# A two-helix minibinder against a DUF4440 domain protein

The surface covered by this binder is a helix and the neighboring strands of a DUF4440 domain-containing protein from Gemmatimonadota. A 67-residue minibinder lies against it, mainly through the second of its two helices.

Target sequence: MNLVTGNKTYVPALIALLAFSVSLPGTGTAQDDIERAVENAQRSWLDHDMAALVSGSDTVRLRIPGIAPSASLRPGQAARLLEQYVRPTQELSFQVSSLRELSDDHVYAEMVRVYVVKGTDQQREETVLLGFRKIGGRWSLREVRVTP

Starting binder: DEEEKKKIIIAILIKLLKAKLKILRNMLRRVEHSHGHRDRGGRHTIIVLRLRIRQAERMIEALEKLQ

Predicted starting complex, target first:
């Protein structure tokens, strides 16, 4: 942890840094469960590691502000757009609020995102829907949608 | 003096997270007692509560390392 900012802008940066919880290695026993898939997505988002977020996916659909709606994107394309989307912000929390099952192989996780726009003290909140599909016994992320 | 202010803020955050954690654990216990893991709605609620609990635990652990 590096506290290079001044103390007057320190509290938002410290909170955002603490929201980057350290991932514990060696816990692979539940990697095919929706619980594990949501937790991995949560950690990836909090770390702004969008490549990790989409790494298990063949295609990802994005519905986010400032980016034209598209059909399915390749993971690398989706990661770059998501990185652009989150780059001007610091994450405070990214917590699951509900799971909605559309079918046995199609689940949406409703996430509440709390963040601060860099260079400001203003905290903002938005809902992010993560669409997961079960393919070949594994849950993969297939959609990221930000709802106003 | 500023280091002392940081320690106080961290201690307050830990206390608030521990209070939140107690509430979440109580909720999880109640859901597990009433509905169990076989009901689909109950299973999803259990998953959500577990994820929130683990995040709070990770935040507390990180804060305790800063003290």
């Amino acid at each position: 942890m590096n506290l290079v900012t001044g103390n007057k802008t320190y509290v938002p940066a410290l909170i955002a840094l603490l929201a980057f919880s350290v991932s514990l290695p060696g816990t692979g026993t539940a990697q095919d469960d929706i619980e594990r898939a949501v937790e991995n997505a949560q950690r990836s988002w909090l770390d702004h590691d969008m490549a990790a977020l989409v790494s298990g996916s063949d295609t990802v659909r994005l519905r986010i502000p400032g980016i034209a709606p598209s059909a399915s994107l390749r993971p690398g394309q989706a990661a770059r757009l998501l990185e652009q989307y989150v780059r001007p912000t610091q994450e405070l929390s990214f917590q699951v609020s509900s799971l909605r099952e559309l079918s046995d192989d199609h689940v949406y996780a409703e996430m509440v995102r709390v963040y601060v726009v860099k260079g400001t003290d203003q905290q903002r909140e938005e809902t992010v829907l993560l669409g997961f599909r079960k393919i070949g016994g594994r849950w993969s992320l297939r959609e990221v949608r930000v709802t106003p | 003096d500023e280091e002392e202010k940081k320690k106080i803020i961290i201690a307050i955050l830990i206390k608030l997270l521990k209070a939140k954690l107690k509430i979440l654990r109580n909720m999880l216990r109640r859901v597990e007692h009433s509905h169990g893991h076989r009901d689909r709605g109950g299973r999803h609620t259990i998953i959500v509560l577990r994820l929130r609990i683990r995040q709070a635990e990770r935040m507390i652990e990180a804060l305790e390392k800063l003290q």

Binder I47, V48 and L51 pack between the target's helix and strands. Binder R50, R54 and R58 pair with target E35 and E39, while R40 reaches target E101 and D104.

All structures and outcomes here come from computed models, not measurements. Each candidate is compared with the reference, the best design so far. Mutations always refer to the binder.

## Along the second helix

Seemingly, the predicted affinity of E2D+R40M+I47A+R52S is far lower than that of the reference, the starting design. No reliable binding pose emerges. Methionine cannot keep R40's salt bridges to target E101 and D104, and alanine offers less bulk against target L99. R52 had hydrogen-bonded to the backbone of target V96, whereas E2 had no lasting contact. The blame cannot be divided.

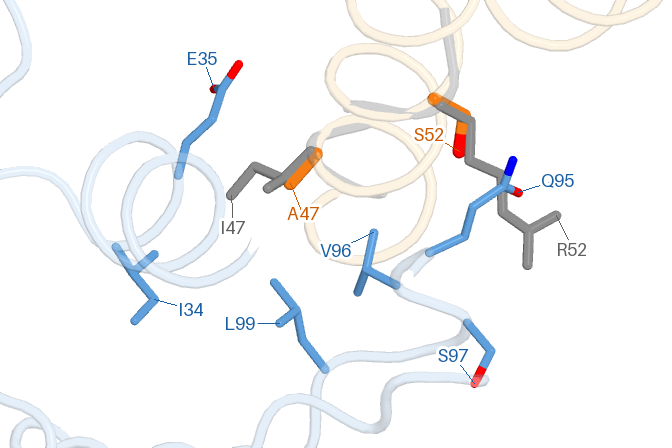
I47A and R52S overlaid on the earlier pose near target E35, V96 and L99, with old side chains gray, new ones orange and target residues blue. The close-ups each come from a single predicted structure, whose polar contacts are dashed; the text goes by what most predictions agree on, which may be fewer bonds.

Should R40K+R54E be adopted, the target is expected to be held far more weakly. Again the model cannot place the binder with confidence. Lysine preserves the charge at 40, but R54E puts an acid where arginine paired with target E35 and E39, so repulsion is the likelier cause.

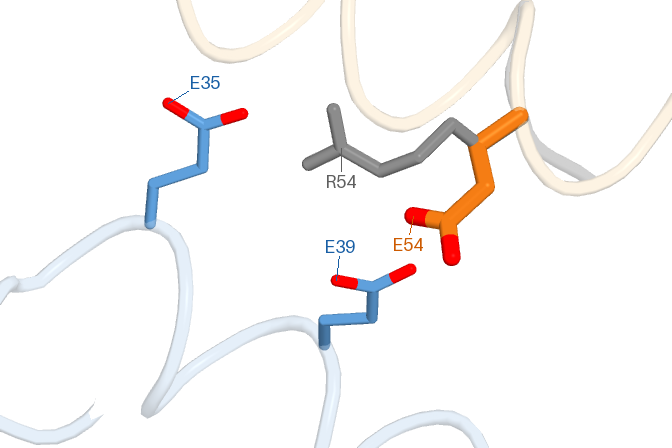
R54E overlaid on the earlier pose beside target E35 and E39.

On a first computed look, R50N seems to hurt binding. Arginine packs against target E35 and forms a salt bridge with it, but the short, neutral asparagine only grazes it. Binder R52 also loses its hydrogen bond to target V96. This single mutation suggests that position 50 needs reach, positive charge or both.

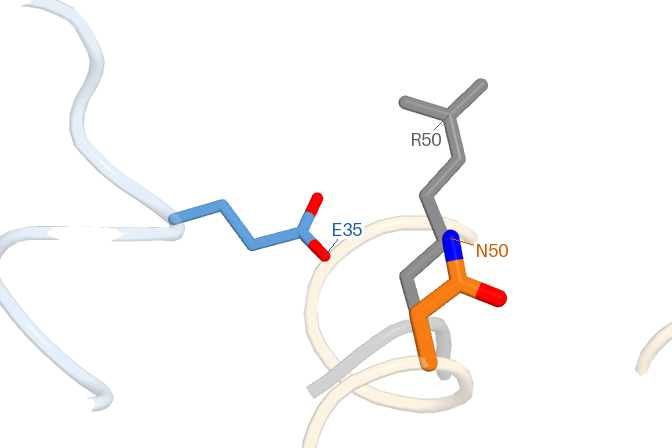
R50N beside target E35.

Once I9K+R52Q is introduced, the binder is predicted to bind more tightly, and this candidate becomes the reference. The pose shifts, and Q52 keeps the hydrogen bond to the backbone of target V96 while adding packing against target Q95. Position 9 makes no sustained contact either way. Glutamine's fit along the strand is a plausible explanation, though it is not tested alone.

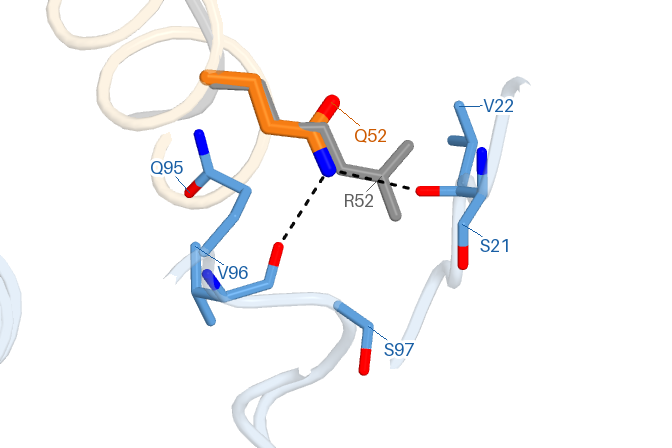
R52Q near target Q95, V96 and S97, with the old binder overlaid on the new pose.

In the model, T45S+I47M+L51R+M59F behaves as a severely compromised binder, with no dependable pose. T45 and M59 had no regular target contact, and I47 lay against target E35 and L99. L51 sat among target E35, V38, E39 and V96. Forcing a charged arginine against those valines is probably costly, although the other mutations may contribute.

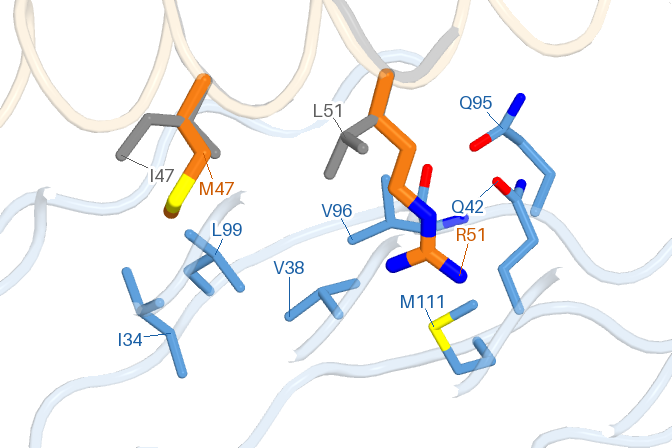
L51R and I47M overlaid on the earlier pose near target V38, V96 and L99.

## The first helix

For L17V+K20F, predicted affinity appears lower than the reference's. Neither original residue holds the target steadily. In a shifted pose, V17 brushes target L18 and F20 packs against it. Added hydrophobic contact thus need not help, and the contacts do not explain the decline.

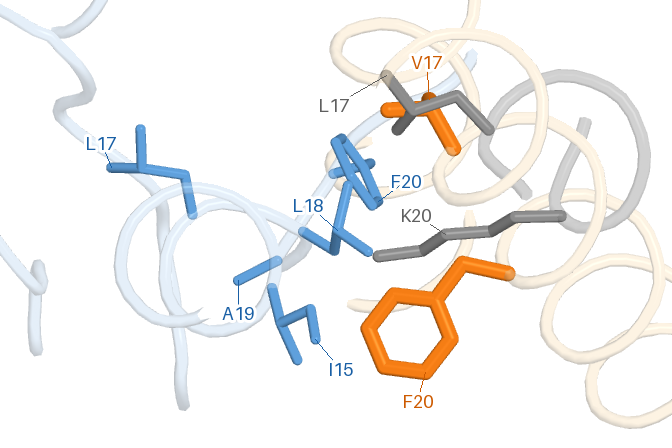
K20F and L17V near target L17, L18 and F20.

With K22A in place, the target should be held about equally tightly, according to the model. Neither lysine nor alanine engages the target, consistent with a position outside the interface. The reference stands.

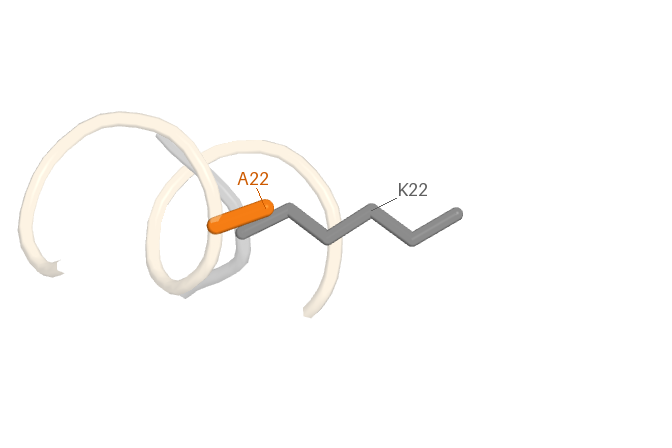
K22A, with no target residue close enough to be drawn.

## Position 55 and other sites

Q55E seems to help predicted binding and is carried forward. Glutamine hydrogen-bonds to target Q42, S93 and Q95, whereas glutamate, in a shifted pose, only skims target Q42, L46 and Q95. Binder R54 also stops packing against target E39. These contacts do not account for the gain, though an acid might suit the nearby positive charge of target R43.

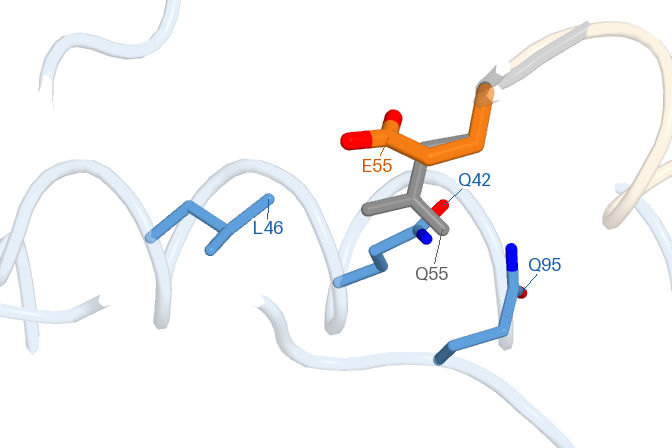
Q55E near target Q42, L46 and Q95, with the old binder overlaid on the new pose.

Once L13E+E55Y is introduced, the modelled binder is neither clearly tighter nor weaker, so the reference keeps E55. Position 13 stays out of contact. The tyrosine packs against target Q42, L46, S93 and Q95, but the pose moves and binder Q52 loses its packing on target Q95. Gain and loss may cancel.

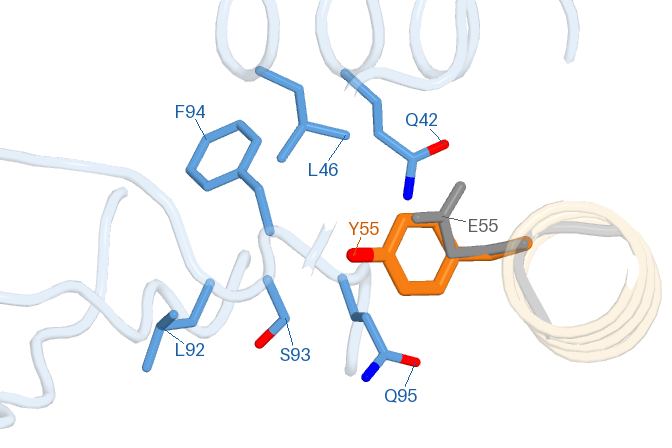
E55Y near target Q42, L46, S93 and Q95, with the old binder overlaid on the new pose.

Candidate K6M+K9S+I47L+E61S behaves as a much poorer binder in the prediction. Position 6 loses a faint contact with target Y10, while 9 and 61 have none to lose. L47 meets target E35 and L99 as isoleucine did, and the shifted pose even adds packing by binder E55 and R58. The contacts leave so large a drop unexplained.

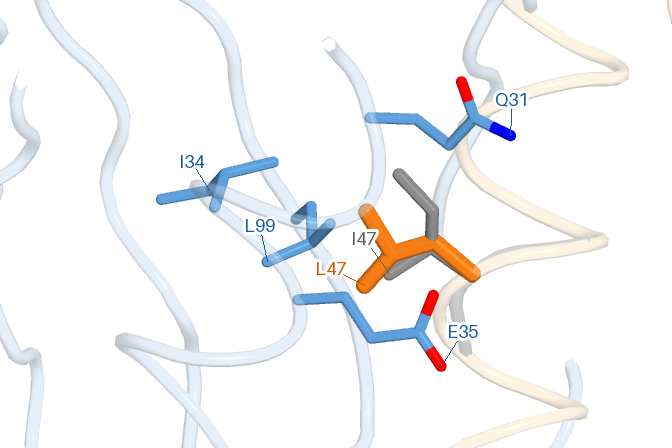
I47L near target I34, E35 and L99, with the old binder overlaid on the new pose.

The computed affinity of R40K+H44Y+I47T+E55L appears lower than the reference's. The pose shifts, with K40 keeping both salt bridges and L55 packing against target Q42 and Q95. Y44 still covers target L99 and E101 but lacks histidine's hydrogen bond to E101. T47 retains isoleucine's partners, yet brings a smaller, more polar group to target L99. No one mutation can be singled out.

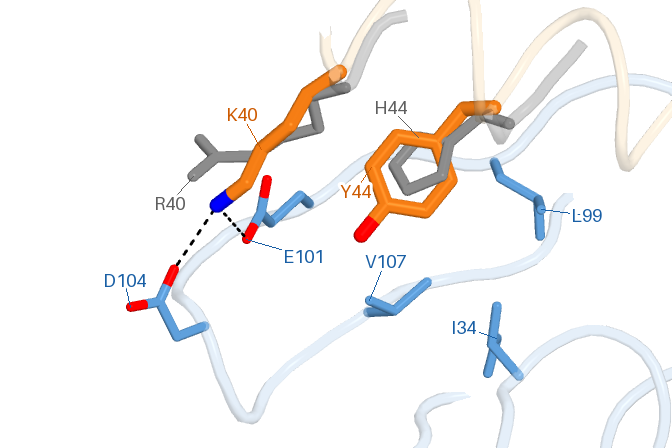
H44Y and R40K near target L99, E101 and D104.

Should E2D+E55D be adopted, a weaker hold on the target is predicted. Position 2 remains away from the interface. In an altered pose, D55 hydrogen-bonds to target Q95 but no longer reaches target Q42 or L46. If position 55 is responsible, negative charge alone is insufficient and length matters too.

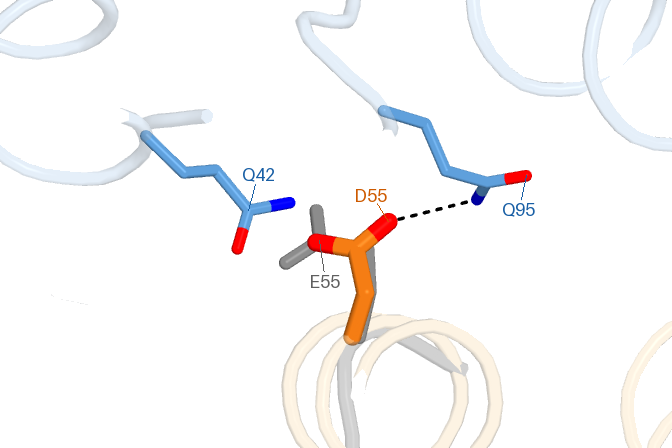
E55D near target Q42 and Q95, with the old binder overlaid on the new pose.

E61D+A62L seems to hurt binding in the model. Neither position had a steady contact, and after the pose shifts D61 merely brushes target L17. Aspartate favors helices less than glutamate does, which could matter, but the contacts offer no clear reason.

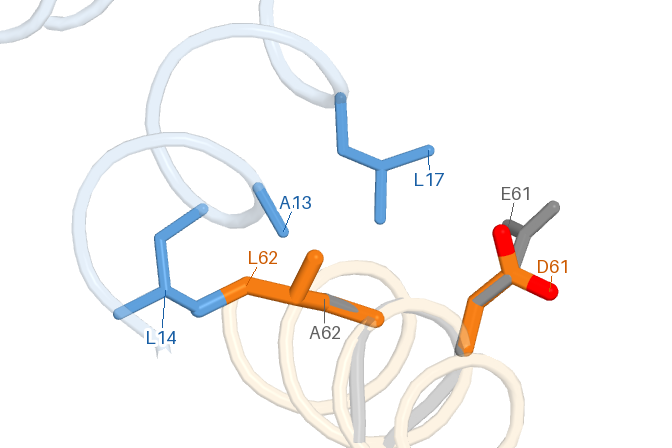
A62L and E61D near target A13, L14 and L17, with the old binder overlaid on the new pose.

## The strand face and its edges

With R40K alone, predicted binding becomes neither tighter nor weaker, and the reference is retained. The pose moves, and lysine keeps the salt bridge to target D104 while giving up target E101. One ion pair apparently suffices here. This also points to R54E as the likely source of the loss in R40K+R54E, although the reference has since changed.

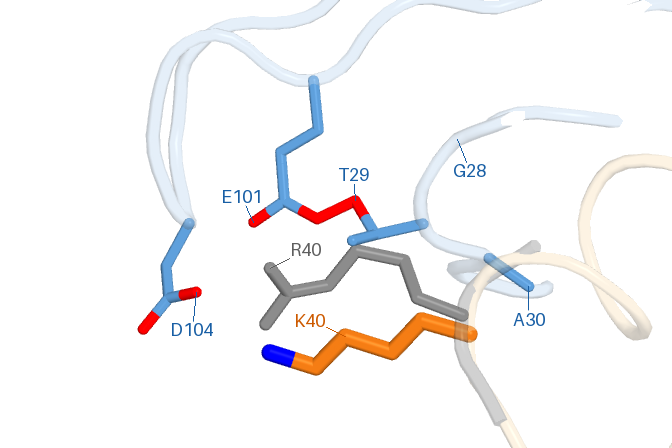
R40K near target E101 and D104, with the old binder overlaid on the new pose.

Candidate I47N+V48L behaves as a badly weakened binder in the calculation, which finds no convincing pose. I47 packed against target E35 and L99, and V48 against target V96, S98 and L99. Asparagine makes this patch more polar, and leucine may crowd the strand. Either could disrupt the fit.

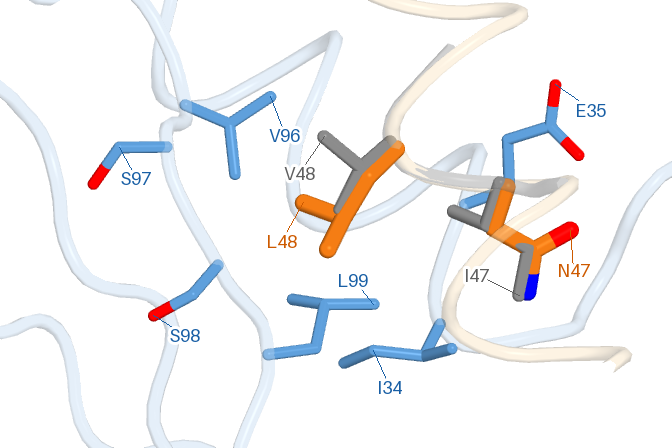
V48L and I47N overlaid on the earlier pose near target E35, V96, S98 and L99.

For E55Y alone, predicted affinity seems about the same as the reference's, so E55 stays. The ring again packs against target Q42, L46, S93 and Q95 as the pose shifts and binder Q52 loses its packing on target Q95. The match with L13E+E55Y suggests that L13E had little effect.

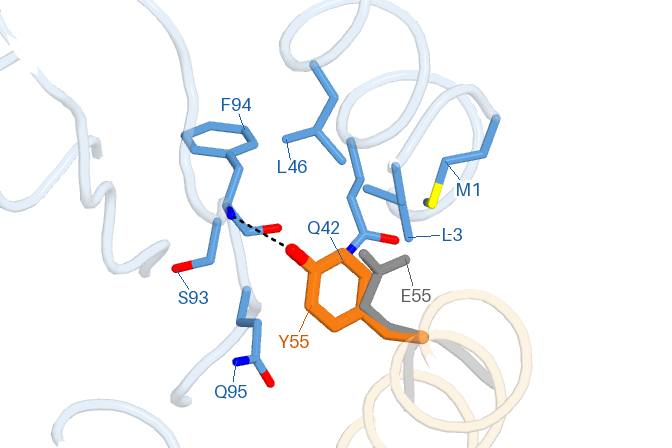
E55Y near target Q42, L46, S93 and Q95, with the old binder overlaid on the new pose.

Should K15A+H44N+E55Y+R58A be adopted, the target is expected to be held about as tightly, leaving the reference unchanged. Position 15 makes no contact, N44 keeps target L99 but loses E101, and Y55 packs as before. A58 sacrifices a salt bridge to target E39 but also removes a positive charge from beside target R43, perhaps an even trade. In the shifted pose, it grazes target V22, S23 and L24, and binder L63 meets target L18.

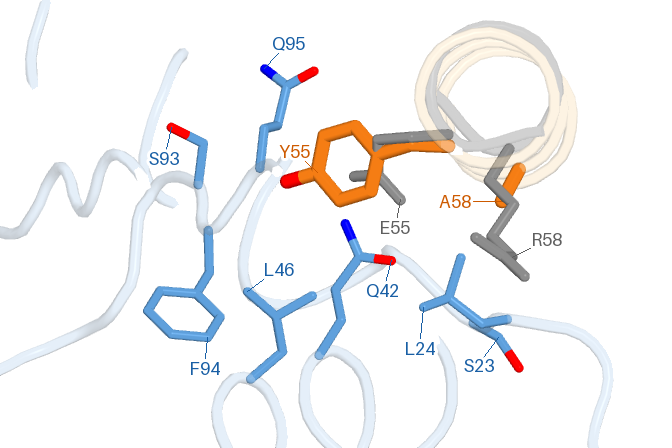
E55Y and R58A near target S23, L24, Q42, L46 and Q95.

R40K+H44L+E61A+L66Q seems to help predicted binding and becomes the reference. In the new pose, K40 packs against target E101 and pairs with target D104. L44 trades histidine's contacts with target E101 for packing on R100 while still covering L99. Q66 gains contact with target V4, and A61 has none. Since R40K alone was neutral, leucine's nonpolar fit or the new terminal contact may be responsible, but neither is isolated.

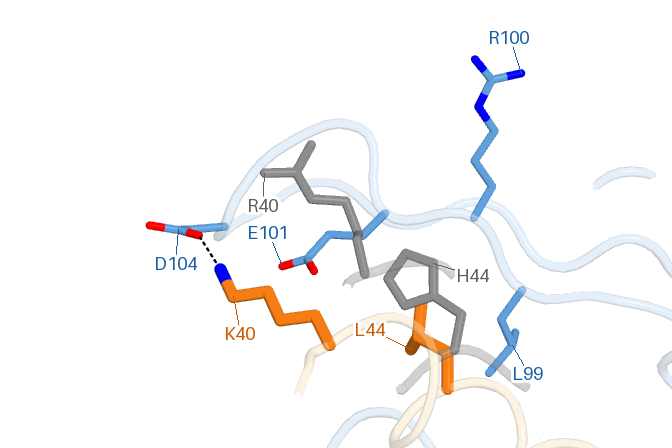
H44L and R40K near target L99, R100, E101 and D104.

## The whole interface

The best design overall carries I9K+R40K+H44L+R52Q+Q55E+E61A+L66Q. Its predicted binding is far better than the starting design's, and its interface is modelled with confidence. In this pose, binder E55 forms a salt bridge with target R43, and binder K20 hydrogen-bonds to target Q95.

Final binder: DEEEKKKIKIAILIKLLKAKLKILRNMLRRVEHSHGHRDKGGRLTIIVLRLQIREAERMIAALEKQQ

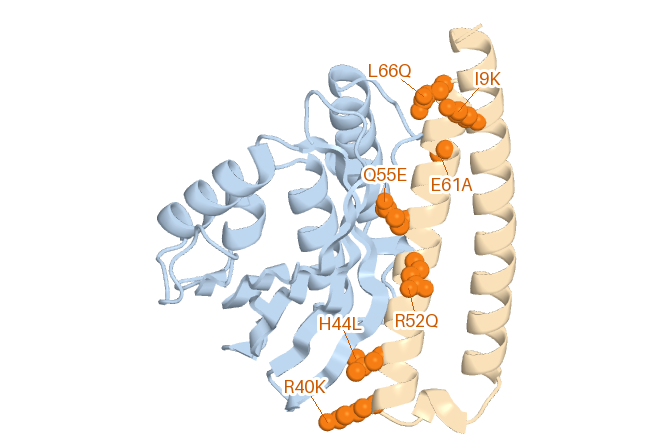
The whole final complex, with the target pale blue, the binder pale orange and side chains that differ from the start as orange spheres.

The predictions favor a helix with a nonpolar center. Binder I47, V48 and L51 cover target V38, V96 and L99, with L44 extending the patch. Every candidate that alters 47, 48 or 51 fares worse, although always with several mutations at once.

Around that center, the predictions favor long positive side chains: arginine at 50 and 54 for target E35 and E39, and lysine or arginine at 40 for target D104. R58 appears more dispensable. Glutamine suits position 52, against target Q95 and the backbone of V96, while glutamate and tyrosine do about equally well at 55.

The changes to avoid, on these predictions, are a short neutral residue at 50, an acid at 54, and probably aspartate at 55 or polar and charged groups in the nonpolar center.